Scientist: The target is cysteine dioxygenase from Dermacoccaceae. Its site combines a helical face, a neighbouring strand and the loops around them.

Target sequence: MSTPSVSSLGIRDFTAEQLVRIARLFASDDSHAGQVDLSVTERQRIPLDSTEHLEVWLMVWPVGSSTGWHDHGQAAGAYVVVTGELIEESRRGGSADDHLLGKGEERAFGPGHIHNMTNVGDTPALTVHAYSPGLTEMTPYELVDGRLVPVNPKH

The starting binder, a 75-residue minibinder: LFGPGMSYREEALDIFDALLALDRAIRRRDGEDSEEARKADRILRKVIRAVGSAKDDEEAYRDVARRYNRFRRER

Folding the sequences together gives this model.
């Protein structure tokens, strides 16, 4: 009885800064890169580990592939580029806020971040992503006249 | 950006301790033999492996391994 039930204590989520450190640690394990099929023609998401409160994914990016505009619901996230070149497009204050990233570079973001990521290099890319809590909702968006508009905004 | 404010060892221990706390909470909620507890434990072991394969920090490896072994004995 000295420890209350899980519902009364809650399980803490990771901060965006902790998530970038987690992604970096997983990315330093070279075994993932050696076991990935780089000849795939569609973007792939390969689970490295998954719990309710932390998901870690390896992502394979064929040349020119992109995510489309999306959010991550209530999750904070981070990623590290293992190989290749990607651009992360996002918007800040109504203006573009784009970042070109190569090997070893990383980004972290809080809940509600909306972005579109594209492999702009000439070879397949690999990234490691960490999210907390585990992903349960992601809303797609369209960019209409400089504004991000949810697809199927009925909710 | 990797600032000079934290050593690799300090970062590894910070992340390991946070993951250990998560593992404990999951085990309290779901039980020691639950699927979610096994997933959390796998993450801890992967962090230990990543620290052990890193270029330079035998102390960090020893510290995370020791903390993990203590955690296992307490289960």
């Amino acid at each position: 009885m000295s420890t209350p039930s899980v519902s009364s204590l809650g399980i803490r989520d990771f901060t965006a800064e902790q998530l970038v450190r987690i992604a970096r640690l997983f990315a330093s394990d070279d075994s993932h890169a050696g076991q990935v099929d780089l000849s795939v023609t569609e973007r792939q998401r390969i689970p490295l580990d998954s719990t309710e409160h932390l998901e870690v994914w390896l992502m394979v990016w064929p040349v020119g592939s992109s995510t489309g505009w999306h959010d991550h619901g209530q999750a904070a996230g981070a990623y590290v580029v293992v190989t290749g070149e990607l651009i992360e497009e996002s918007r800040r204050g109504g203006s573009a806020d784009d970042h070109l990233l190569g090997k070893g570079e990383e980004r972290a973001f809080g809940p509600g971040h909306i972005h579109n990521m594209t492999n702009v290099g000439d070879t397949p890319a690999l990234t490691v992503h960490a999210y907390s809590p585990g992903l349960t909702e992601m809303t797609p968006y369209e960019l209409v006249d400089g504004r991000l508009v949810p697809v199927n905004p009925k909710h | 950006l990797f600032g000079p404010g934290m050593s690799y060892r300090e970062e590894a221990l910070d992340i390991f301790d946070a993951l250990l706390a998560l593992d404990r909470a999951i085990r309290r909620r779901d039980g020691e033999d639950s699927e979610e507890a096994r997933k959390a434990d796998r993450i801890l072991r992967k962090v230990i492996r990543a620290v052990g394969s890193a270029k330079d920090d035998e102390e960090a490896y020893r510290d995370v391994a020791r903390r993990y072994n203590r955690f296992r004995r307490e289960r």

How do they meet?

Colleague: All structures and binding outcomes here are computed predictions, not measurements. The binder's first helix lies across hydrophobic target residues Ile11, Phe14, Ile22 and Leu25, and forms salt bridges with target Arg21 and Arg24. Its second helix presents basic side chains to target Asp29 and Asp49. Each variant mutates the best binder so far, called the reference.

Scientist: Binder Asp14 pairs with target Arg21, Ala18 and Leu19 touch target Phe14, and Ala25 meets target Ile11. Would p.Asp14Gln/p.Ala18Tyr/p.Leu19His/p.Ala25Asn be a stronger or weaker candidate?

Colleague: Weaker, by prediction, so the reference stays. No reliable binding pose emerges. Bulkier or more polar groups may suit this hydrophobic patch poorly, but no single mutation can be blamed.

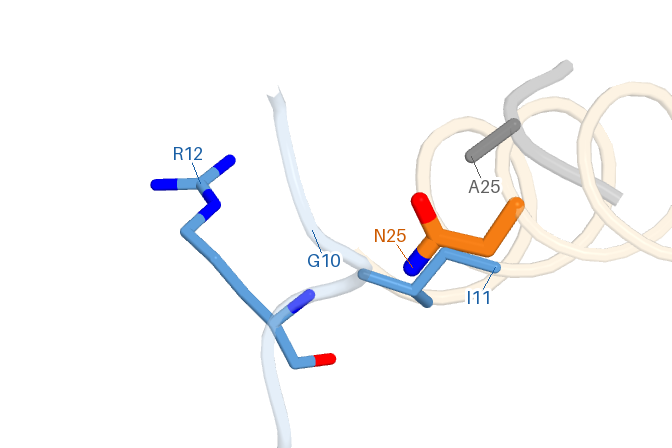
Binder p.Ala25Asn, overlaid on the earlier pose near target Gly10, Ile11 and Arg12, with the old side chain gray, the new orange and target residues blue. The close-ups each come from a single predicted structure, whose polar contacts are dashed; a bond that most other predictions lack is treated as absent in the text.

Scientist: Binder Tyr8 rests on target Leu25, while Ala54 has no stable partner. Does p.Tyr8Arg/p.Ala54Ser improve binding, or is it a liability?

Colleague: It improves predicted binding and becomes the reference. Neither new residue holds a steady contact, so the contacts leave the gain unexplained.

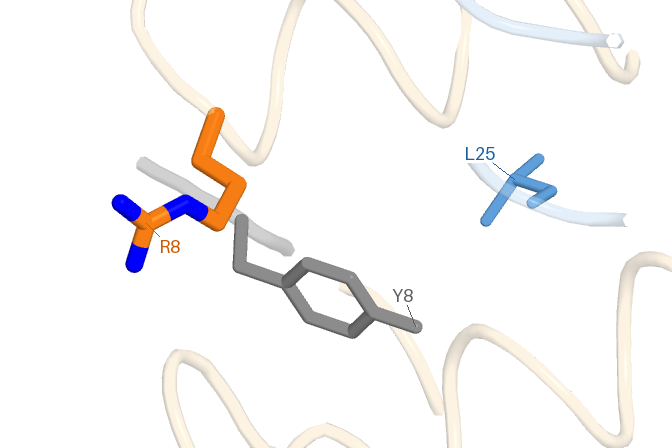
Binder p.Tyr8Arg beside target Leu25.

Scientist: Binder Phe2 grazes target Glu17, and Ala18 sits against target Phe14. What does p.Phe2Tyr/p.Ala18Val do to binding?

Colleague: Modelled binding becomes much weaker. Tyr2 has no lasting contact and Val18 still meets target Phe14, while binder Asp14 and Glu36 lose hydrogen bonds. Branched valine may seat the helix differently, though its effect isn't isolated.

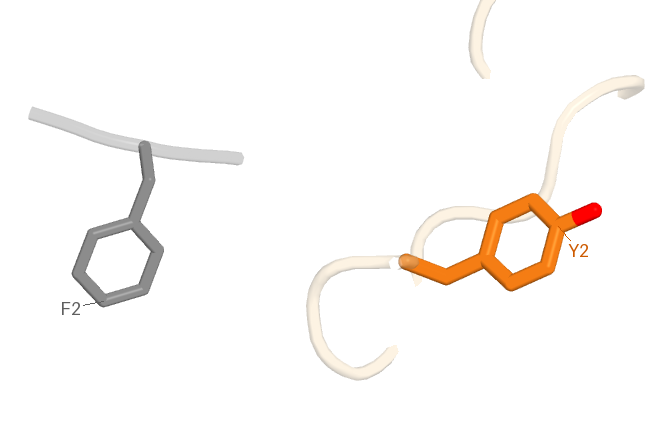
Binder p.Phe2Tyr, with the old binder overlaid on the new pose and no target residue close enough to draw.

Scientist: Besides that light Phe2 contact, binder Asp14 now hydrogen-bonds to target Gln18, and Arg49 pairs with target Asp29. Is p.Phe2Pro/p.Asp14Asn/p.Arg49Gln enhancing, neutral or detrimental for affinity?

Colleague: Strongly detrimental, as computed. Pro2 and Gln49 lack steady partners, and Asn14 only brushes target Arg21. Losing both polar links, along with some packing elsewhere, may account for it.

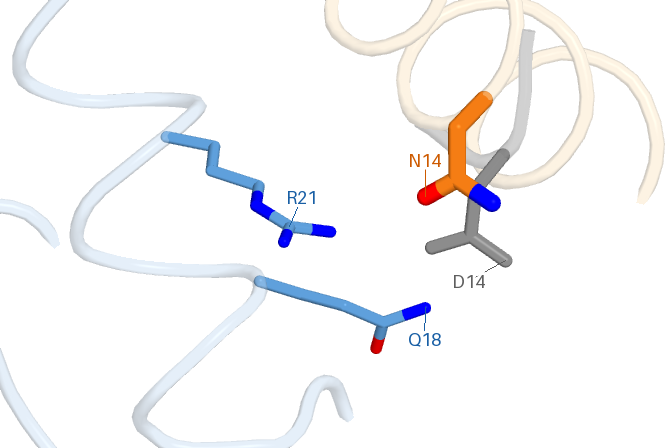
Binder p.Asp14Asn near target Gln18 and Arg21.

Scientist: Binder Glu11 forms a salt bridge with target Arg21, and Leu22 lies against target Ile11, Phe14 and His53. Could you tell me whether p.Glu11Lys/p.Leu22Ile improves affinity?

Colleague: No, predicted affinity drops. Binder Ile22 keeps the same partners, while Lys11 touches target Arg21 without the bridge. Placing two positive charges together is a plausible cost.

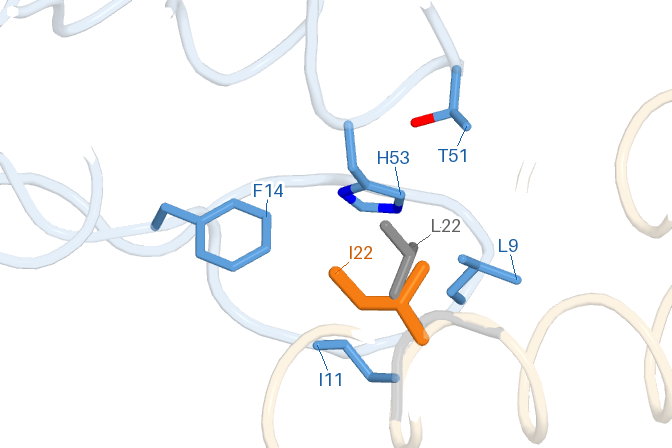
Binder p.Leu22Ile among target Ile11, Phe14 and His53.

Scientist: Binder Arg49 bridges to target Asp29, and Ser53 has no regular contact. Would p.Arg49Ala/p.Ser53Asn bind more strongly or more weakly?

Colleague: More strongly, the predictions suggest, and both mutations carry forward. Neither new residue steadily touches the target, but binder Ile43 gains target Ser50 and Thr51. The second helix may settle better against the strand, and that salt bridge appears dispensable.

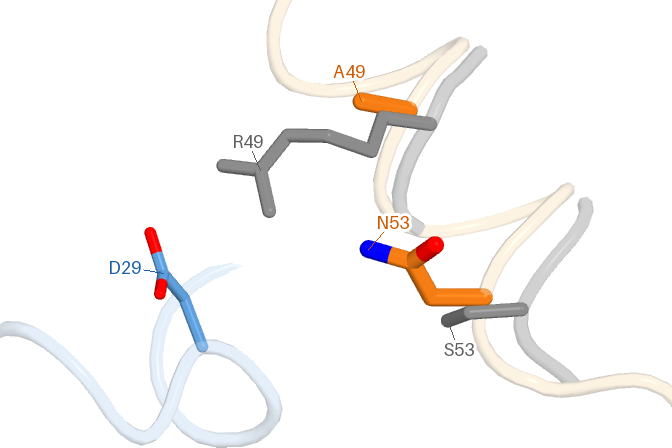
Binder p.Arg49Ala/p.Ser53Asn near target Asp29.

Scientist: Binder Leu1 and Arg8 lack stable partners, Ala25 contacts target Leu9 and Ile11, and Val47 skims target Leu25. Is p.Leu1Ser/p.Arg8Phe/p.Ala25Gly/p.Val47Ala an improvement or a liability?

Colleague: A predicted improvement, and the new reference. Phe8 covers target Leu25. Ser1 lightly touches target Arg24 and Glu106, Gly25 target Leu9 and Ile11, and Ala47 target Leu25 and Phe26. The pose shifts: binder Asn53 gains a hydrogen bond to target Asp29, while Glu11 and Asp14 lose polar links. An aromatic ring on leucine and smaller side chains elsewhere may together allow a better fit.

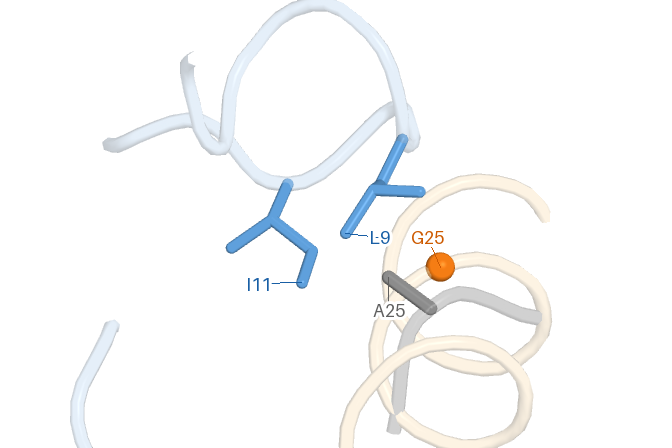
Binder p.Ala25Gly beside target Leu9 and Ile11.

Scientist: Binder Gly3 grazes target Glu17 and Arg21, Ile43 lies on target Asp49, Ser50 and Leu54, and Asn53 bonds to target Asp29. What follows from p.Gly3Ser/p.Ile43Pro/p.Asn53Tyr?

Colleague: Binding is expected to weaken greatly. Ser3 hydrogen-bonds to target Arg21 and Tyr53 to target Asp30, while Pro43 touches target Asp49 and Thr51 but misses Leu54. Proline lacks the backbone hydrogen a helix needs and may distort this one, which also loses packing at binder positions 36, 50 and 54.

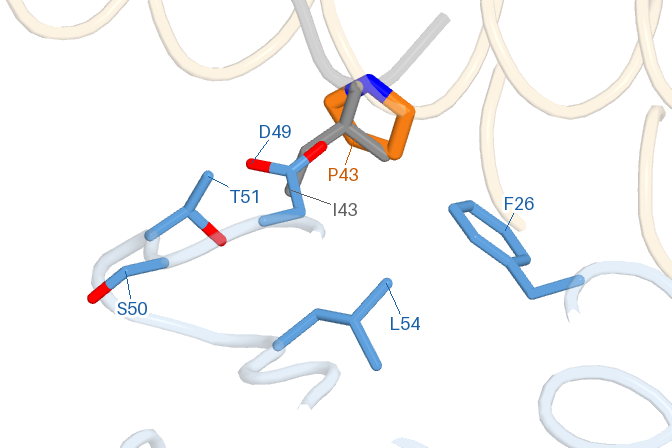
Binder p.Ile43Pro near target Asp49, Thr51 and Leu54.

Scientist: Binder Glu36 touches target Thr51 and bonds to the backbone of target Glu52, close to its negative charge. Lys46 contacts target Phe26, bonds to target Leu48's backbone and pairs with target Asp49. Binder Asp56 has no steady partner. How would you classify p.Glu36Gln/p.Lys46Arg/p.Asp56Lys?

Colleague: As enhancing predicted affinity, so this becomes the reference. Gln36 keeps the backbone bond without the charge, probably relieving repulsion. Arg46 retains its packing and backbone bond but no salt bridge, and Lys56 makes no stable contact. Binder Arg29 also gains a hydrogen bond to target His53.

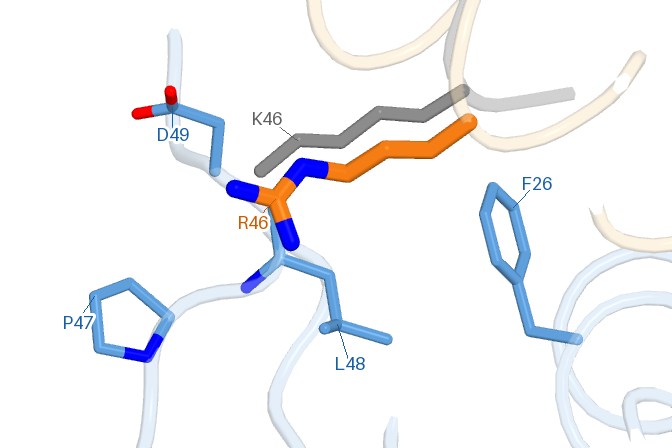
Binder p.Lys46Arg with target Phe26, Pro47, Leu48 and Asp49.

Scientist: Binder Ser1 now lacks a partner, Arg46 holds target Phe26 and Leu48, and Ala50 and Asn53 meet target Asp29. Does p.Ser1Leu/p.Arg46Lys/p.Ala50Val/p.Asn53Ser raise affinity?

Colleague: No, computed affinity falls. Leu1 adds no contact, Lys46 keeps arginine's partners, and Val50 additionally reaches target Leu25 and Phe26. Ser53 loses the hydrogen bond to target Asp29, and binder Phe2, Val51 and Ser54 lose packing, which may outweigh valine's additions.

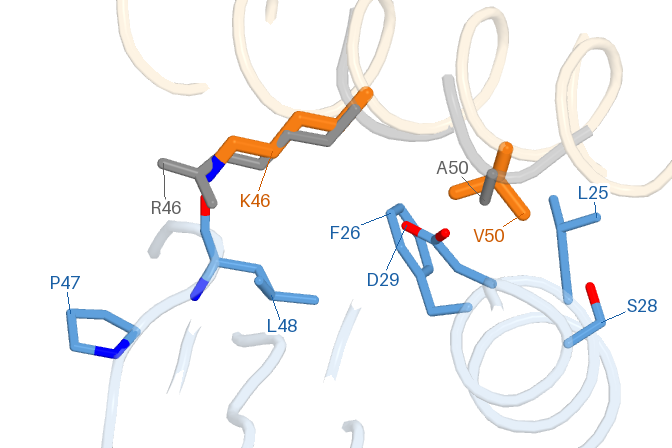
Binder p.Ala50Val/p.Arg46Lys near target Leu25, Phe26, Asp29 and Leu48.

Scientist: Binder Phe8 rests on target Leu25, and Gly25 brushes target Leu9 and Ile11. Would p.Phe8Leu/p.Gly25Leu make a stronger or weaker candidate?

Colleague: Far weaker, as modelled. Binder Leu8 loses hold of target Leu25, while the binder's own Leu25 presses against target Ile11. The missing ring, added bulk at a close approach, or both could be responsible.

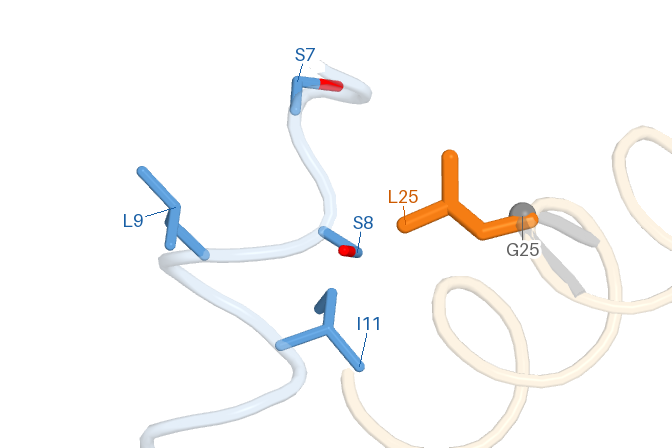
Binder p.Gly25Leu near target Leu9 and Ile11.

Scientist: Binder Phe2 lies on target Arg21, and Lys39 on target Asp49 and Ser50. Arg29 contacts target Leu9 and Ile11, with polar links to target Glu52 and His53. Does p.Phe2Glu/p.Arg29Phe/p.Lys39Arg help or hinder binding?

Colleague: Neither; it's predicted to be about neutral, and the reference stands. Glu2 disengages, Phe29 meets target Val6, Leu9 and Ile11, and Arg39 adds a hydrogen bond to target Ser50. These new contacts may offset Arg29's lost polar links.

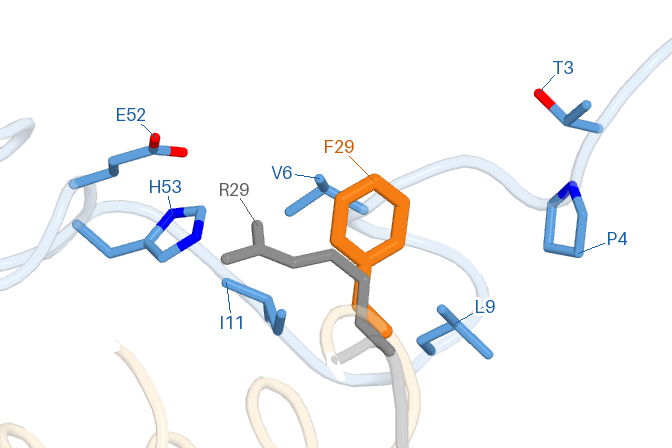
Binder p.Arg29Phe among target Val6, Leu9, Ile11, Glu52 and His53.

Scientist: With binder Phe2 on target Arg21 and Ile26 just reaching target Ile11, what consequence does p.Phe2Tyr/p.Ile26Val have?

Colleague: Essentially none for predicted binding. Tyr2 moves to target Val20, and Val26 settles against target Ile11. Tolerance of tyrosine here points toward Val18 as the earlier problem, although the reference has since changed.

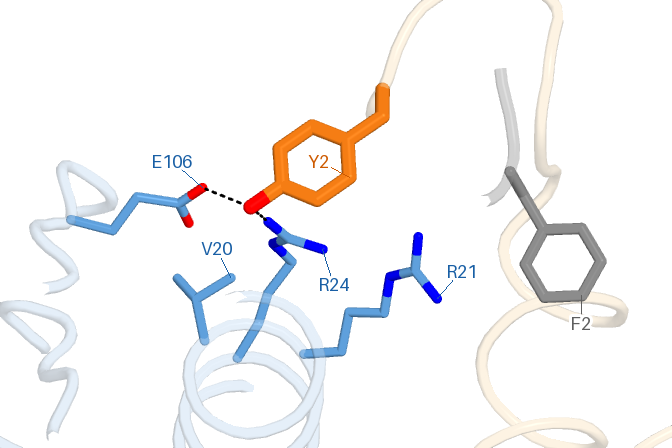
Binder p.Phe2Tyr near target Val20, Arg21, Arg24 and Glu106, with the old binder overlaid on the new pose.

Scientist: Binder Ile15 sits against target Arg21 and Ile22, and Gly25 skims target Leu9 and Ile11. Is p.Ile15Asp/p.Gly25Met enhancing, neutral or detrimental?

Colleague: Detrimental to computed affinity. Asp15 gains a salt bridge with target Arg21 but loses target Ile22, and Met25 contacts target Ile11. Binder Phe2, Ile43 and Arg46 each lose some packing. A charge pair may be a poor substitute for hydrophobic contact, and bulk at binder position 25 is again suspect.

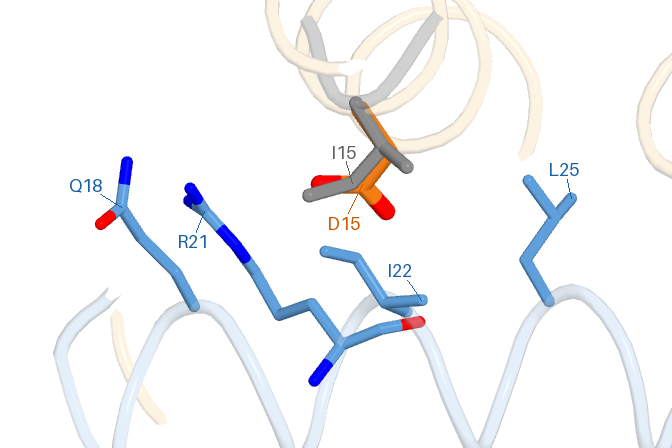
Binder p.Ile15Asp with target Gln18, Arg21, Ile22 and Leu25.

Scientist: Binder Phe2 meets target Arg21, while Arg46 contacts target Phe26 and bonds to target Leu48's backbone. Can you say whether p.Phe2Tyr/p.Arg46His improves affinity?

Colleague: No, modelled affinity is roughly steady. Tyr2 has no firm partner, and His46 keeps the packing without the hydrogen bond. Binder Ile15 and Leu19 gain target Leu25 and Phe26 respectively, perhaps compensating.

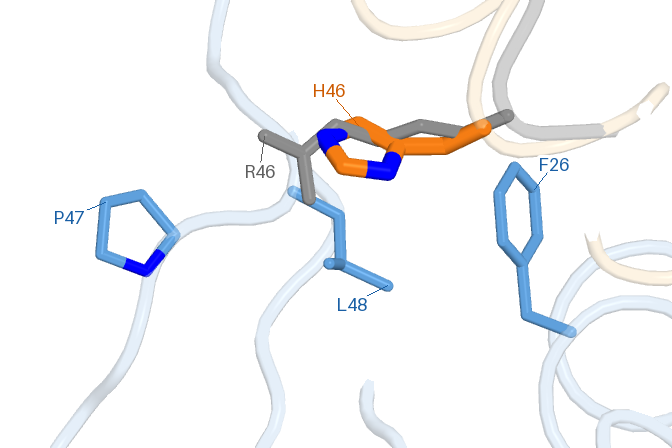
Binder p.Arg46His beside target Phe26, Pro47 and Leu48.

Scientist: Binder Asp14 pairs with target Arg21, and Arg29 spans target Leu9, Ile11, Glu52 and His53. Val64 and Asn69, in the binder's third helix, have no stable contacts. Would p.Asp14Ser/p.Arg29Ala/p.Val64Leu/p.Asn69Arg be stronger or weaker?

Colleague: Neither; it seems equivalent in the predictions. Ala29 only grazes target Ile11, and the other new residues lack steady partners. Both salt bridges appear expendable, possibly helped by new packing from binder Phe8 and Ile26.

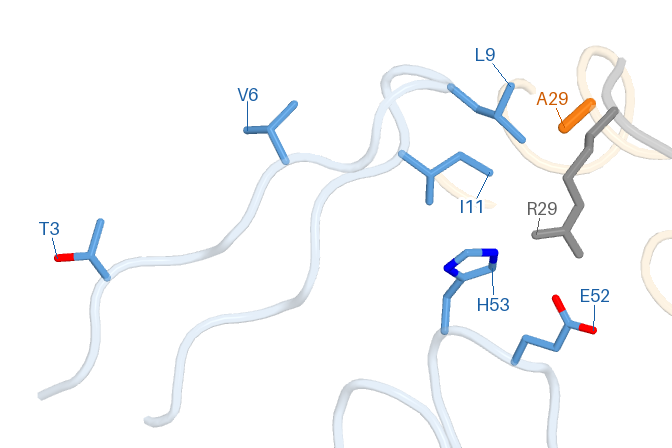
Binder p.Arg29Ala near target Leu9, Ile11, Glu52 and His53.

Scientist: Binder Leu22 touches target Phe14 and His53, and Lys39 lies along target Asp49 and Ser50. Is p.Leu22Glu/p.Lys39Ala a benefit or a liability?

Colleague: Neither; expected binding is about the same. Glu22 contacts target Ile11 and Phe14 and bonds to target Arg12's backbone, while Ala39 keeps only glancing contacts. Glutamate's carbon chain may replace some leucine packing while its tip finds a polar partner.

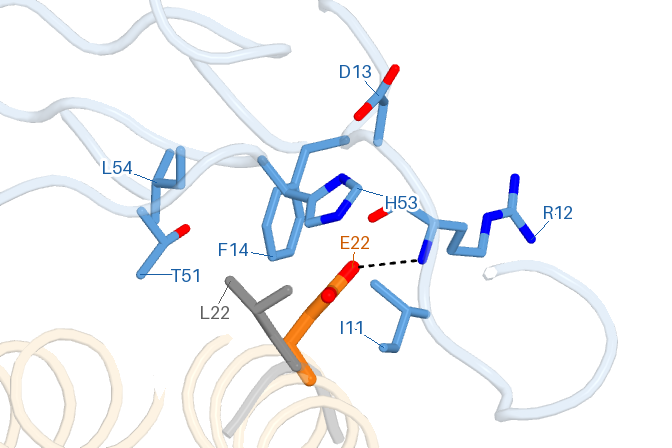
Binder p.Leu22Glu among target Ile11, Arg12, Phe14 and His53.

Scientist: Binder Arg29 spans target Leu9, Ile11, Glu52 and His53, Ile43 rests on target Asp49 and Leu54, and Ser54 on target Ser28. How does p.Arg29Asn/p.Ile43Trp/p.Ser54Tyr affect binding?

Colleague: Predicted binding becomes far weaker. Asn29 keeps only the hydrophobic partners, and Tyr54 stays on target Ser28. Trp43 additionally reaches target Phe26, Thr51, Glu55 and Val56, hydrogen-bonding to the threonine, but binder Gln36 and Lys39 lose some packing. The large ring may wedge its helix away from the target, though it isn't the only change.

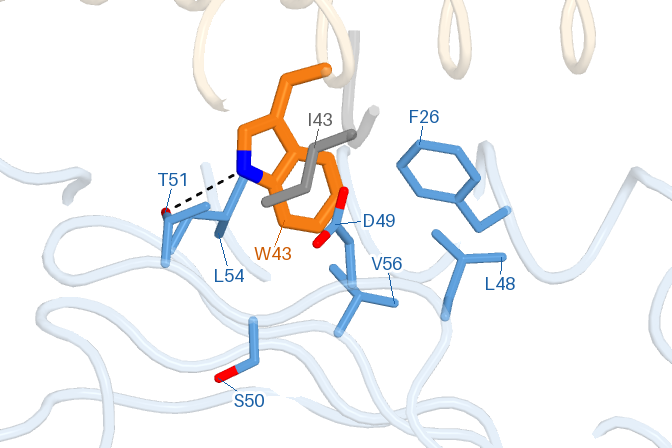
Binder p.Ile43Trp among target Phe26, Asp49, Thr51, Leu54 and Val56.

Scientist: Which design is best overall?

Colleague: The reference that takes in p.Glu36Gln/p.Lys46Arg/p.Asp56Lys. Relative to the start, it also carries p.Leu1Ser/p.Tyr8Phe/p.Ala25Gly/p.Val47Ala/p.Arg49Ala/p.Ser53Asn/p.Ala54Ser. It is predicted to bind far better, with a confidently modelled interface.

Its sequence: SFGPGMSFREEALDIFDALLALDRGIRRRDGEDSEQARKADRILRRAIAAVGNSKKDEEAYRDVARRYNRFRRER

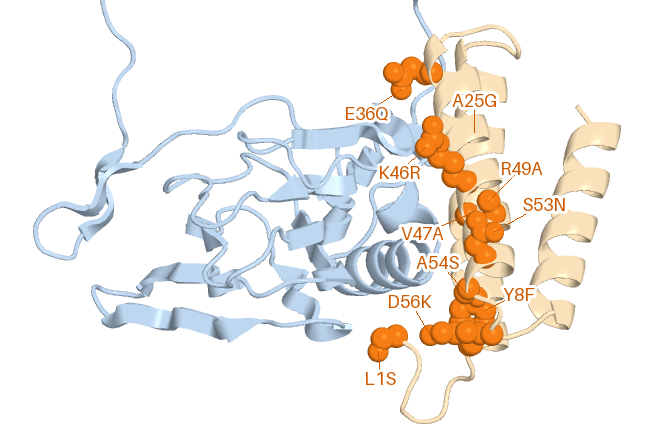
The final complex, with the target pale blue, the binder pale orange and side chains that differ from the start as orange spheres.

Scientist: What does this target want from a binder?

Colleague: The predictions favor hydrophobic side chains along the binder's first helix: Phe8 on target Leu25, Ile15 on target Ile22, and Leu19 and Leu22 on target Phe14. Beside them, binder Glu11 and Asp14 pair with target Arg24 and Arg21.

On the second helix, they favor neutral Gln36 beside target Glu52, medium-sized Ile43 on target Leu54, and a side chain at 46 that reaches target Phe26 and Leu48. Small Ala47 and Ala50 follow, with Asn53 hydrogen-bonding to target Asp29. Binder positions 2, 14, 22, 29 and 39 accept some substitutions.

Because mutations come in groups, individual preferences remain inferences. With that caution, the predictions favor keeping binder positions 18 and 25 small, and avoiding positive charge at 11, an acid at 15, and proline or tryptophan at 43.